The starting design was a 90-residue minibinder that set two helices, a long loop and a short strand against a YafQ family toxin from a Bacteroidales type II toxin-antitoxin system.

Target sequence: MKTLKITTQFKKDLKRYKNRTKVIEKLEFILGLLQNELPIPEENKPHPLTGNYRGHMECHVENDTLLIWWDKESDIIKLVRFGTHSELF

Starting binder sequence: GKEEIIEFLKSPEGQNLFLLIFIIASDEKDAEKLIKEALKKFLERVGKVDKELIRKLAWEIGEENLEKDITVNFGEERIKELEEILKANQ

The predicted pose of the binder on its target:
Amino acid sequence: MKTLKITTQFKKDLKRYKNRTKVIEKLEFILGLLQNELPIPEENKPHPLTGNYRGHMECHVENDTLLIWWDKESDIIKLVRFGTHSELF
Amino acid sequence: GKEEIIEFLKSPEGQNLFLLIFIIASDEKDAEKLIKEALKKFLERVGKVDKELIRKLAWEIGEENLEKDITVNFGEERIKELEEILKANQ
């Protein structure tokens, strides 16, 4: 089971969605998968990023929201960003 | 009641929700304190499981601590600790 590191920016991102129930429920499900080292479903399109987020992973959570994380540290998943493409890029 | 909350806590949905609650908290020790307080307030206010209300209470407690990075270790041992806290804090 992985240790989660949560950045200040991720918490600010998450606060913007605190009242978006369907989005938050999907995020809860995906974070559970990440912590338990279970595969993210293909429908959520998990993939590595390039550019400024080189080496980071991304998936689609719900509607147009994205989750960005870093999983290259042993036993650690760093939650980096959460939001729409326009909010994160 | 308490029994309903404990059953929810053991479910996959409950575990994922409480993982999010730990993420909202400021740090691991503060998260435990905030979770204890959230569970007490939840029992005083509602008395049954309502996921939206649980999230609202977690944000009410955790909002002032958004300004720092946190580390979350959450799993079966943490769930057992929360269950024991809930049983002890009628």
């Amino acid at each position: 089971m992985k240790t989660l590191k949560i950045t200040t920016q991720f918490k600010k991102d998450l606060k913007r969605y605190k009242n978006r129930t369907k989005v938050i429920e999907k995020l809860e499900f995906i974070l559970g998968l990440l912590q338990n080292e279970l595969p993210i479903p293909e429908e959520n399109k998990p993939h590595p990023l390039t550019g400024n987020y080189r080496g980071h992973m991304e998936c689609h959570v719900e509607n147009d929201t994205l989750l960005i994380w870093w999983d290259k540290e042993s036993d650690i998943i760093k939650l980096v960003r959460f939001g729409t493409h326009s909010e994160l890029f | 009641g308490k029994e309903e909350i404990i059953e929810f806590l053991k479910s996959p949905e409950g575990q994922n929700l409480f993982l999010l609650i730990f993420i909202i908290a400021s740090d691991e020790k503060d998260a435990e304190k905030l979770i204890k307080e959230a569970l007490k307030k939840f029992l005083e206010r509602v008395g049954k499981v309502d996921k939206e209300l649980i999230r609202k209470l977690a944000w009410e407690i955790g909002e002032e601590n958004l300004e720092k990075d946190i580390t979350v270790n959450f799993g079966e041992e943490r769930i057992k600790e929360l269950e024991e806290i809930l049983k002890a804090n009628q």

Every structure and effect described here was computed, by assessing the interfaces of predicted complexes, and none was measured.

On the binder's second helix, N16, L17 and L20 rested against target E28, L19 met target L4, L31 and Q35, and I23 touched target I6. On its fourth helix, K51 formed a salt bridge with target E25, R55 paired with target E25 and E28, and W59 lay across target L14, K15 and K18. The following loop passed target K11 and T8 and led into the strand, where binder I70 and V72 made backbone hydrogen bonds with target I6 and L4, respectively. This design was the first running best, and each variant was made by mutating the running best of the moment.

For the T71I variant, the predicted binding affinity declined. Binder T71, in the strand, had only grazed target T3, L4 and K5, and the isoleucine variant could not be placed reliably on the target. Isoleucine keeps threonine's branched shape but lacks its hydroxyl, so polarity may matter here, although such faint contacts did not explain the loss.

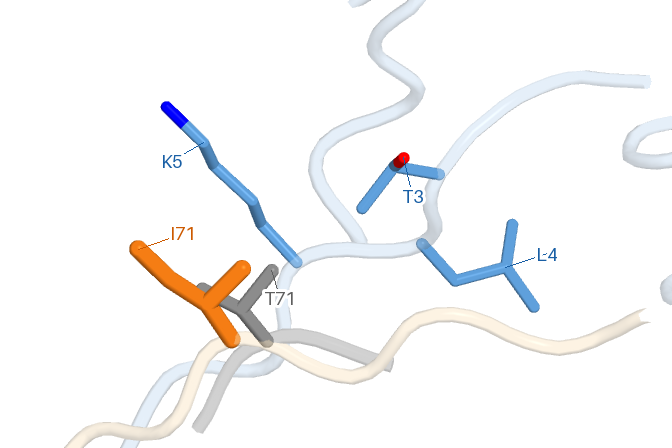
T71I beside target T3, L4 and K5, with the old side chain in gray, the new one in orange and target residues in blue. Only one of the repeated predictions is pictured each time, with dashes for its possible hydrogen bonds; a bond that most other predictions lack is treated as absent in the text.

Predicted affinity following N73K turned out much higher. Binder N73, just past the strand, had hydrogen-bonded to target T3, whereas the lysine lay against target M1. Its long hydrocarbon stem plausibly suited the nonpolar methionine. Elsewhere, binder S26 gained a hydrogen bond and packing with target K11, T71 settled against target T3, and L66 lost contact with target K15, so the benefit may have been spread across the interface. N73K was carried forward.

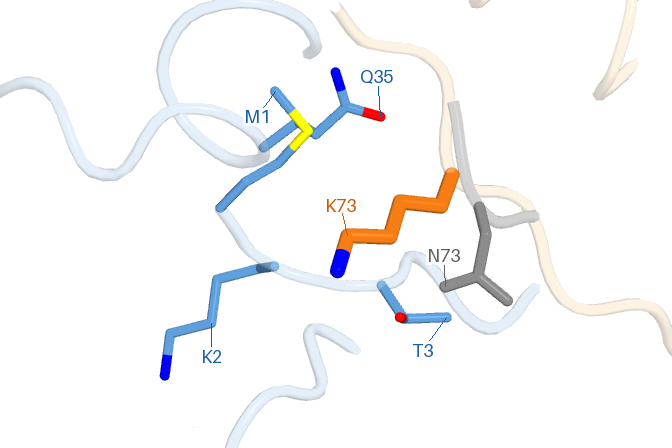
N73K with target M1, K2, T3 and Q35.

The I70V variant had a computed affinity far below that of the running best. Binder I70 had both paired with the backbone of target I6 and packed against that residue. Valine is one carbon shorter, and the variant had no dependable binding arrangement. In these surroundings, the extra carbon may have been needed to fill the space beside target I6.

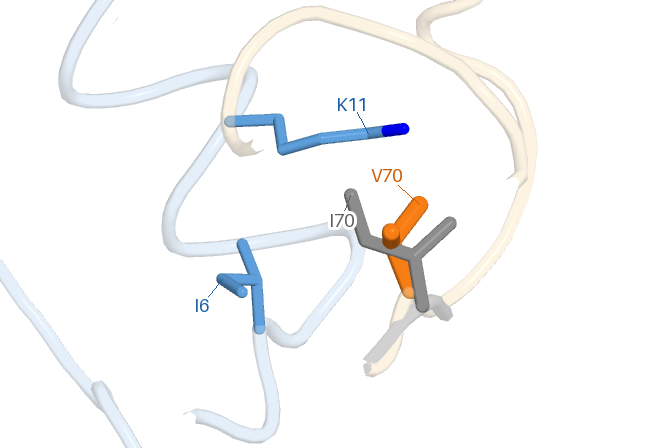
I70V with target I6 and K11.

Next came N65V, which greatly worsened predicted binding. Binder N65 had hydrogen-bonded to target K11 through its backbone, and with valine the binder's placement became uncertain. A backbone bond does not require a particular side chain, but it does require a particular conformation. Asparagine adopts turn geometries that branched valine resists, so the mutation may have distorted the loop.

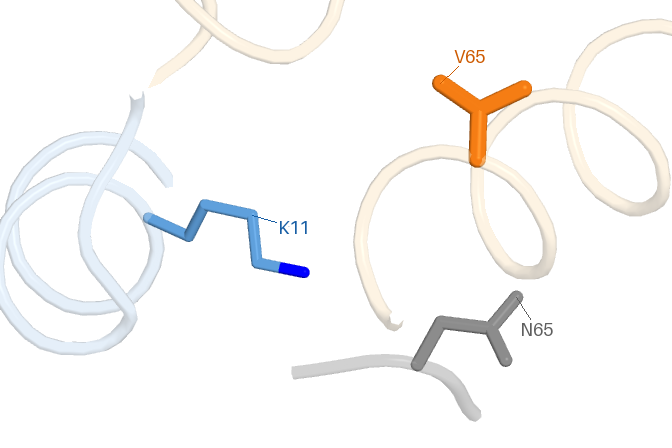
N65V overlaid on the earlier pose, near target K11.

With L17Y+L66E in place, modelled binding fell steeply. Binder L17 had rested on target E28 and binder L66 on target K11, and no trustworthy complex emerged once both were replaced. Tyrosine added bulk to the helix, while glutamate put a charge where a nonpolar side chain had been. Either mutation, or both, could have been responsible.

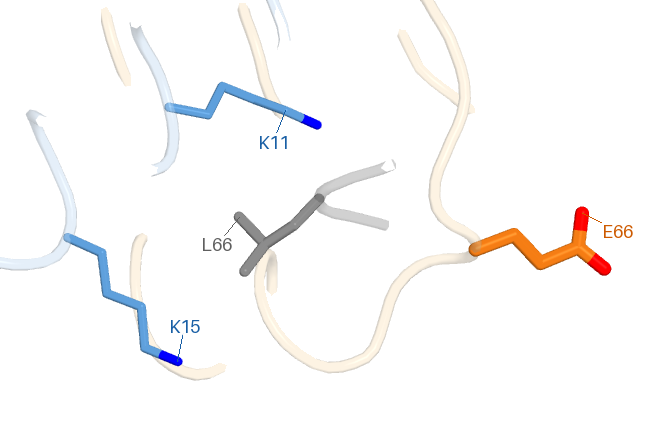
L66E overlaid on the earlier pose, near target K11 and K15.

For the E63K variant, the predicted affinity improved. Binder E63 had touched target K15 and formed a salt bridge with target K18, while K63 instead made a backbone hydrogen bond to target K11. Adding a positive charge near target lysines would ordinarily be costly, but the surrounding contacts shifted. Binder E64 formed a salt bridge with target K15, the backbone of binder I24 bonded to target K11, and binder L66 reached target T8. These gains apparently outweighed the losses, which included the packing of binder S26 and the backbone bond of binder K68, both with target K11. E63K joined N73K in the running best.

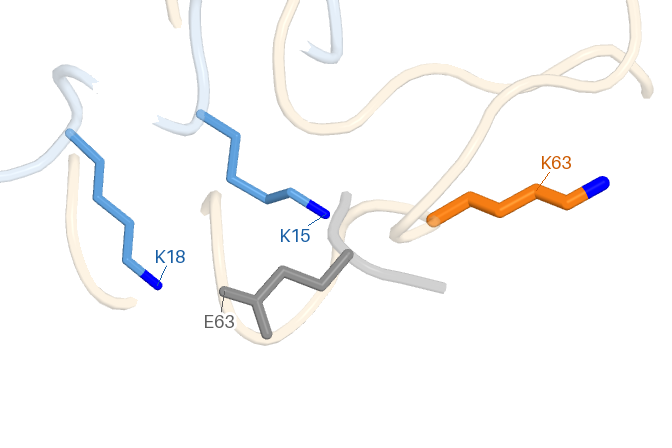
E63K with target K15 and K18.

Computed affinity following W59D+D69L turned out much lower. Binder W59 had spread over target K11, L14, K15 and K18, and binder D69 had lain along target K5, I6 and T7 while hydrogen-bonding to the backbone of T8. The variant could not be positioned with confidence. Aspartate lacks tryptophan's broad surface and leucine cannot make a side-chain hydrogen bond, but the two possible costs could not be separated.

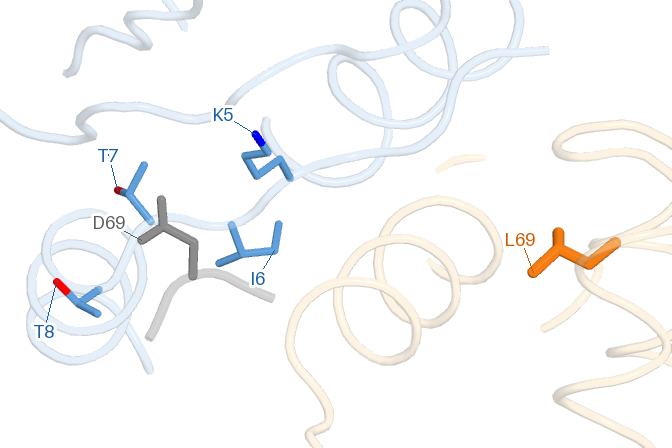
D69L overlaid on the earlier pose, along target K5, I6, T7 and T8.

With L20F on the binder, predicted affinity decreased sharply relative to the running best. Binder L20 had fitted against target L14 and E28, and the phenylalanine variant gave no reliable structure of the complex. The larger, more rigid ring may have been hard to accommodate among the side chains then surrounding it.

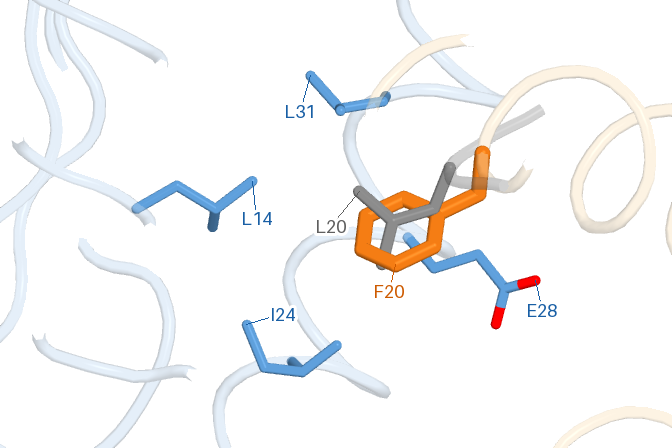
L20F with target L14, I24, E28 and L31.

The next mutation was V72Y, which was predicted to weaken binding severely. Binder V72 had paired with target L4, backbone to backbone, and with tyrosine the binding mode was left unresolved. Valine is compact and favors extended strands, and a large aromatic group may have crowded this pairing.

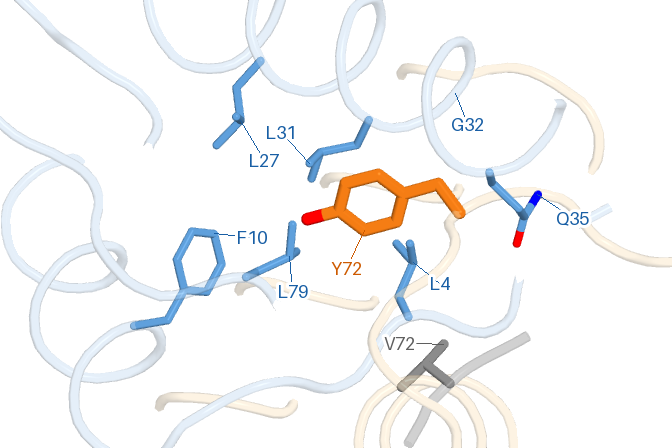
V72Y overlaid on the earlier pose, with target residues including L4, F10, L31 and Q35.

With L66H in place, expected binding fell a long way. Binder L66 had nestled against target T8 and K11, and the variant found no well-defined position. Histidine's flat, polar ring was probably a poor substitute for leucine against the hydrocarbon portions of these residues.

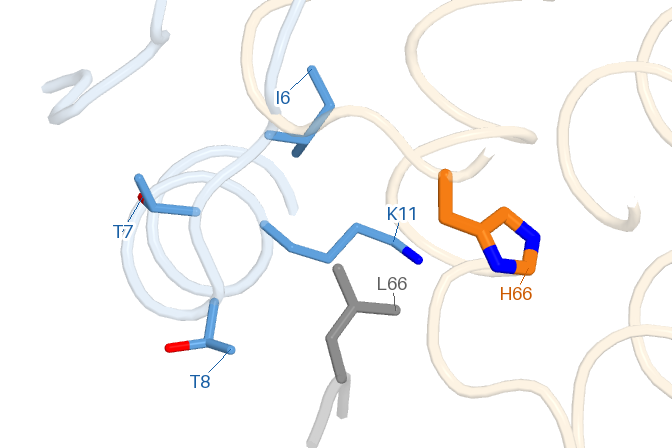
L66H overlaid on the earlier pose, near target I6, T7, T8 and K11.

For the L20F+I70V variant, the computed affinity improved. Binder F20 kept the leucine's contacts with target L14 and E28 and extended to target I24 and L31, a largely nonpolar patch well suited to an aromatic ring. Binder V70 retained the backbone bond with target I6 but no longer packed against it. Binder D69 also left target I6, while S26 regained its packing against target K11 and L66 added a backbone hydrogen bond to target T8.

Each mutation alone had been strongly unfavorable in the predictions, L20F on this same running best and I70V before E63K was added. One interpretation is that the smaller valine let the interface adjust to the ring, and the ring made up for the packing that valine gave away. Both mutations were carried forward.

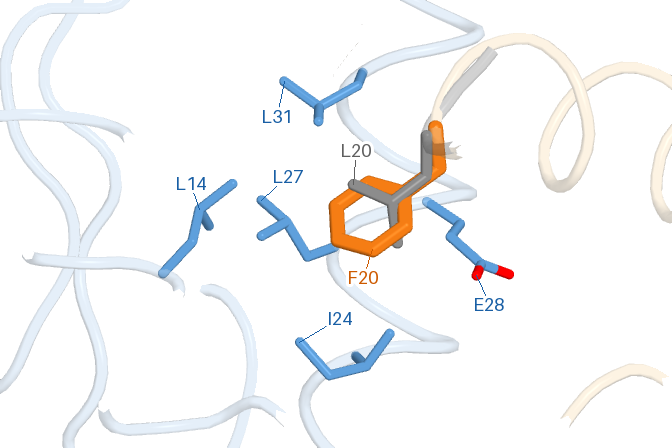
L20F with target L14, I24, L27, E28 and L31.

Predicted affinity following F20N turned out far lower. The ring of binder F20 had covered target L14, I24, E28 and L31, and without it no convincing complex was obtained. Asparagine is small and polar, so it would probably leave this patch poorly covered while bringing an amide into mostly nonpolar surroundings.

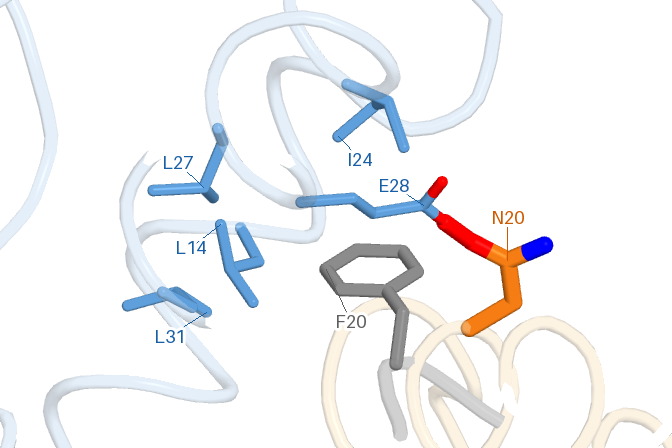
F20N with target L14, I24, L27, E28 and L31.

With L66Q on the binder, modelled affinity decreased greatly relative to the running best. Binder L66 had contacted target I6, T7 and K11 and made a backbone hydrogen bond to target T8, and glutamine kept only the contact with K11. Farther away, binder F20 lost target L31, S26 stopped packing against target K11, and E52 came close to the like-charged target E25. Together with the histidine result, this suggested that leucine helped seat the loop, and through it other parts of the binder.

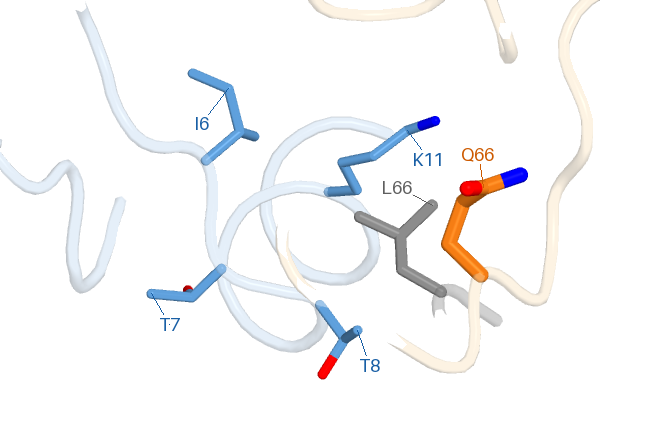
L66Q with target I6, T7, T8 and K11.

Then came T71K, which made predicted binding much worse. In the running best, binder T71 lay against target T3 and K5, but the lysine variant could not be located reliably. Repulsion from target K5 or the loss of a strand-favoring residue may have contributed. Since isoleucine had also fared worse, a small polar side chain appeared to suit this position.

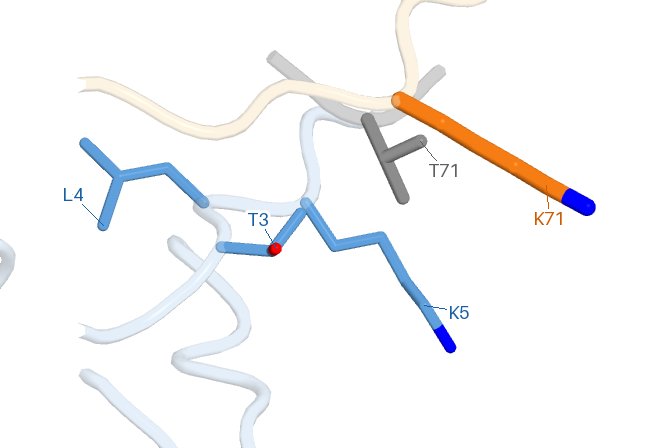
T71K overlaid on the earlier pose, beside target T3, L4 and K5.

With V72S in place, computed binding fell sharply. Serine could in principle make the same backbone bond to target L4 as binder V72, yet the variant's placement was uncertain. Serine is more polar and less inclined to form a strand. With both a larger and a smaller replacement disfavored, valine's size and branching seemed to support the pairing.

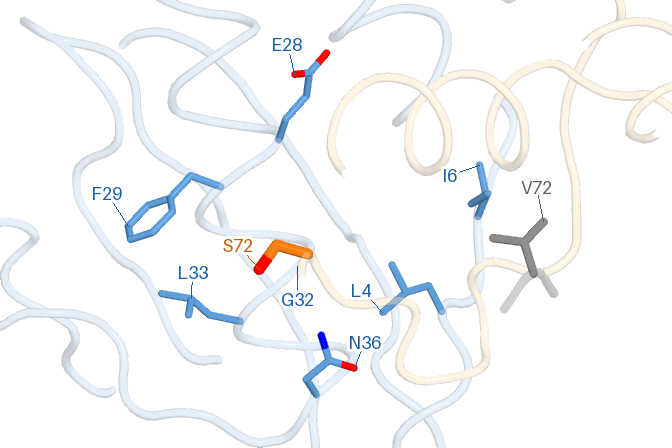
V72S overlaid on the earlier pose, with target residues including L4, I6, E28 and G32.

For the E52T+F74G variant, the predicted affinity declined steeply. Binder E52 had hydrogen-bonded to target T21, and the backbone of binder F74 to target Q35. The variant yielded no dependable arrangement. Threonine may have been too short to reach its partner, and glycine may have loosened the chain beyond the strand, but neither mutation was tested alone.

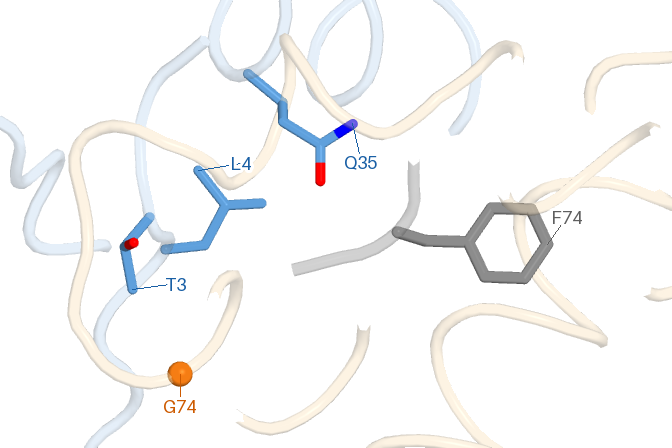
F74G overlaid on the earlier pose, near target T3, L4 and Q35.

The best design overall was L20F+E63K+I70V+N73K. Its predicted binding was far better than that of the starting design, and its interface was modelled with confidence.

Final binder sequence: GKEEIIEFLKSPEGQNLFLFIFIIASDEKDAEKLIKEALKKFLERVGKVDKELIRKLAWEIGKENLEKDVTVKFGEERIKELEEILKANQ

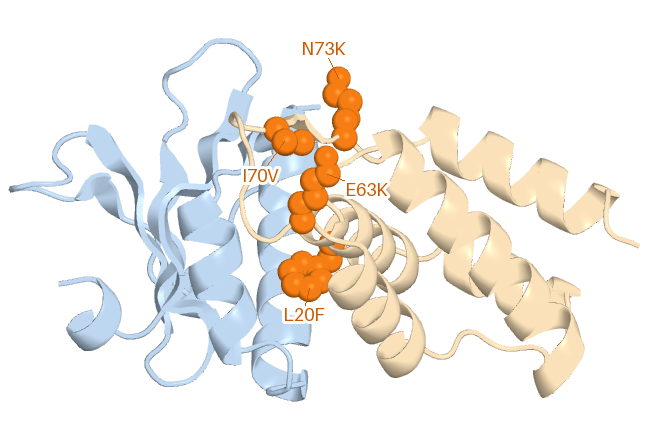
The final complex, with the target in pale blue, the binder in pale orange and the side chains that differ from the start as orange spheres.

Against this target, the predictions favor a binder that combines nonpolar packing with backbone pairing. Binder position 20 needs a hydrophobic side chain facing target L14, with phenylalanine reaching target I24 and L31 as well. Positions 20 and 70 are best chosen together, since phenylalanine was favored only alongside V70. In the strand that pairs with target L4 and I6, threonine is preferred at 71 and valine at 72, followed by a lysine at 73 that reaches target M1. The binder's loop does best with lysine at 63, asparagine at 65 and leucine at 66, an arrangement that offers target K11 hydrogen bonds and packing while binder E64 pairs with target K15. The favored design also retains W59 across target L14, K15 and K18, and K51 and R55 opposite the acidic patch of target E25 and E28, although their individual contributions were not isolated.

The predictions argue against polar replacements at binder positions 20 and 66, valine at 65, isoleucine or lysine at 71, and either a bulky aromatic or a small polar residue at 72. Positions that meet the target through their backbone deserve as much care as those that meet it through a side chain.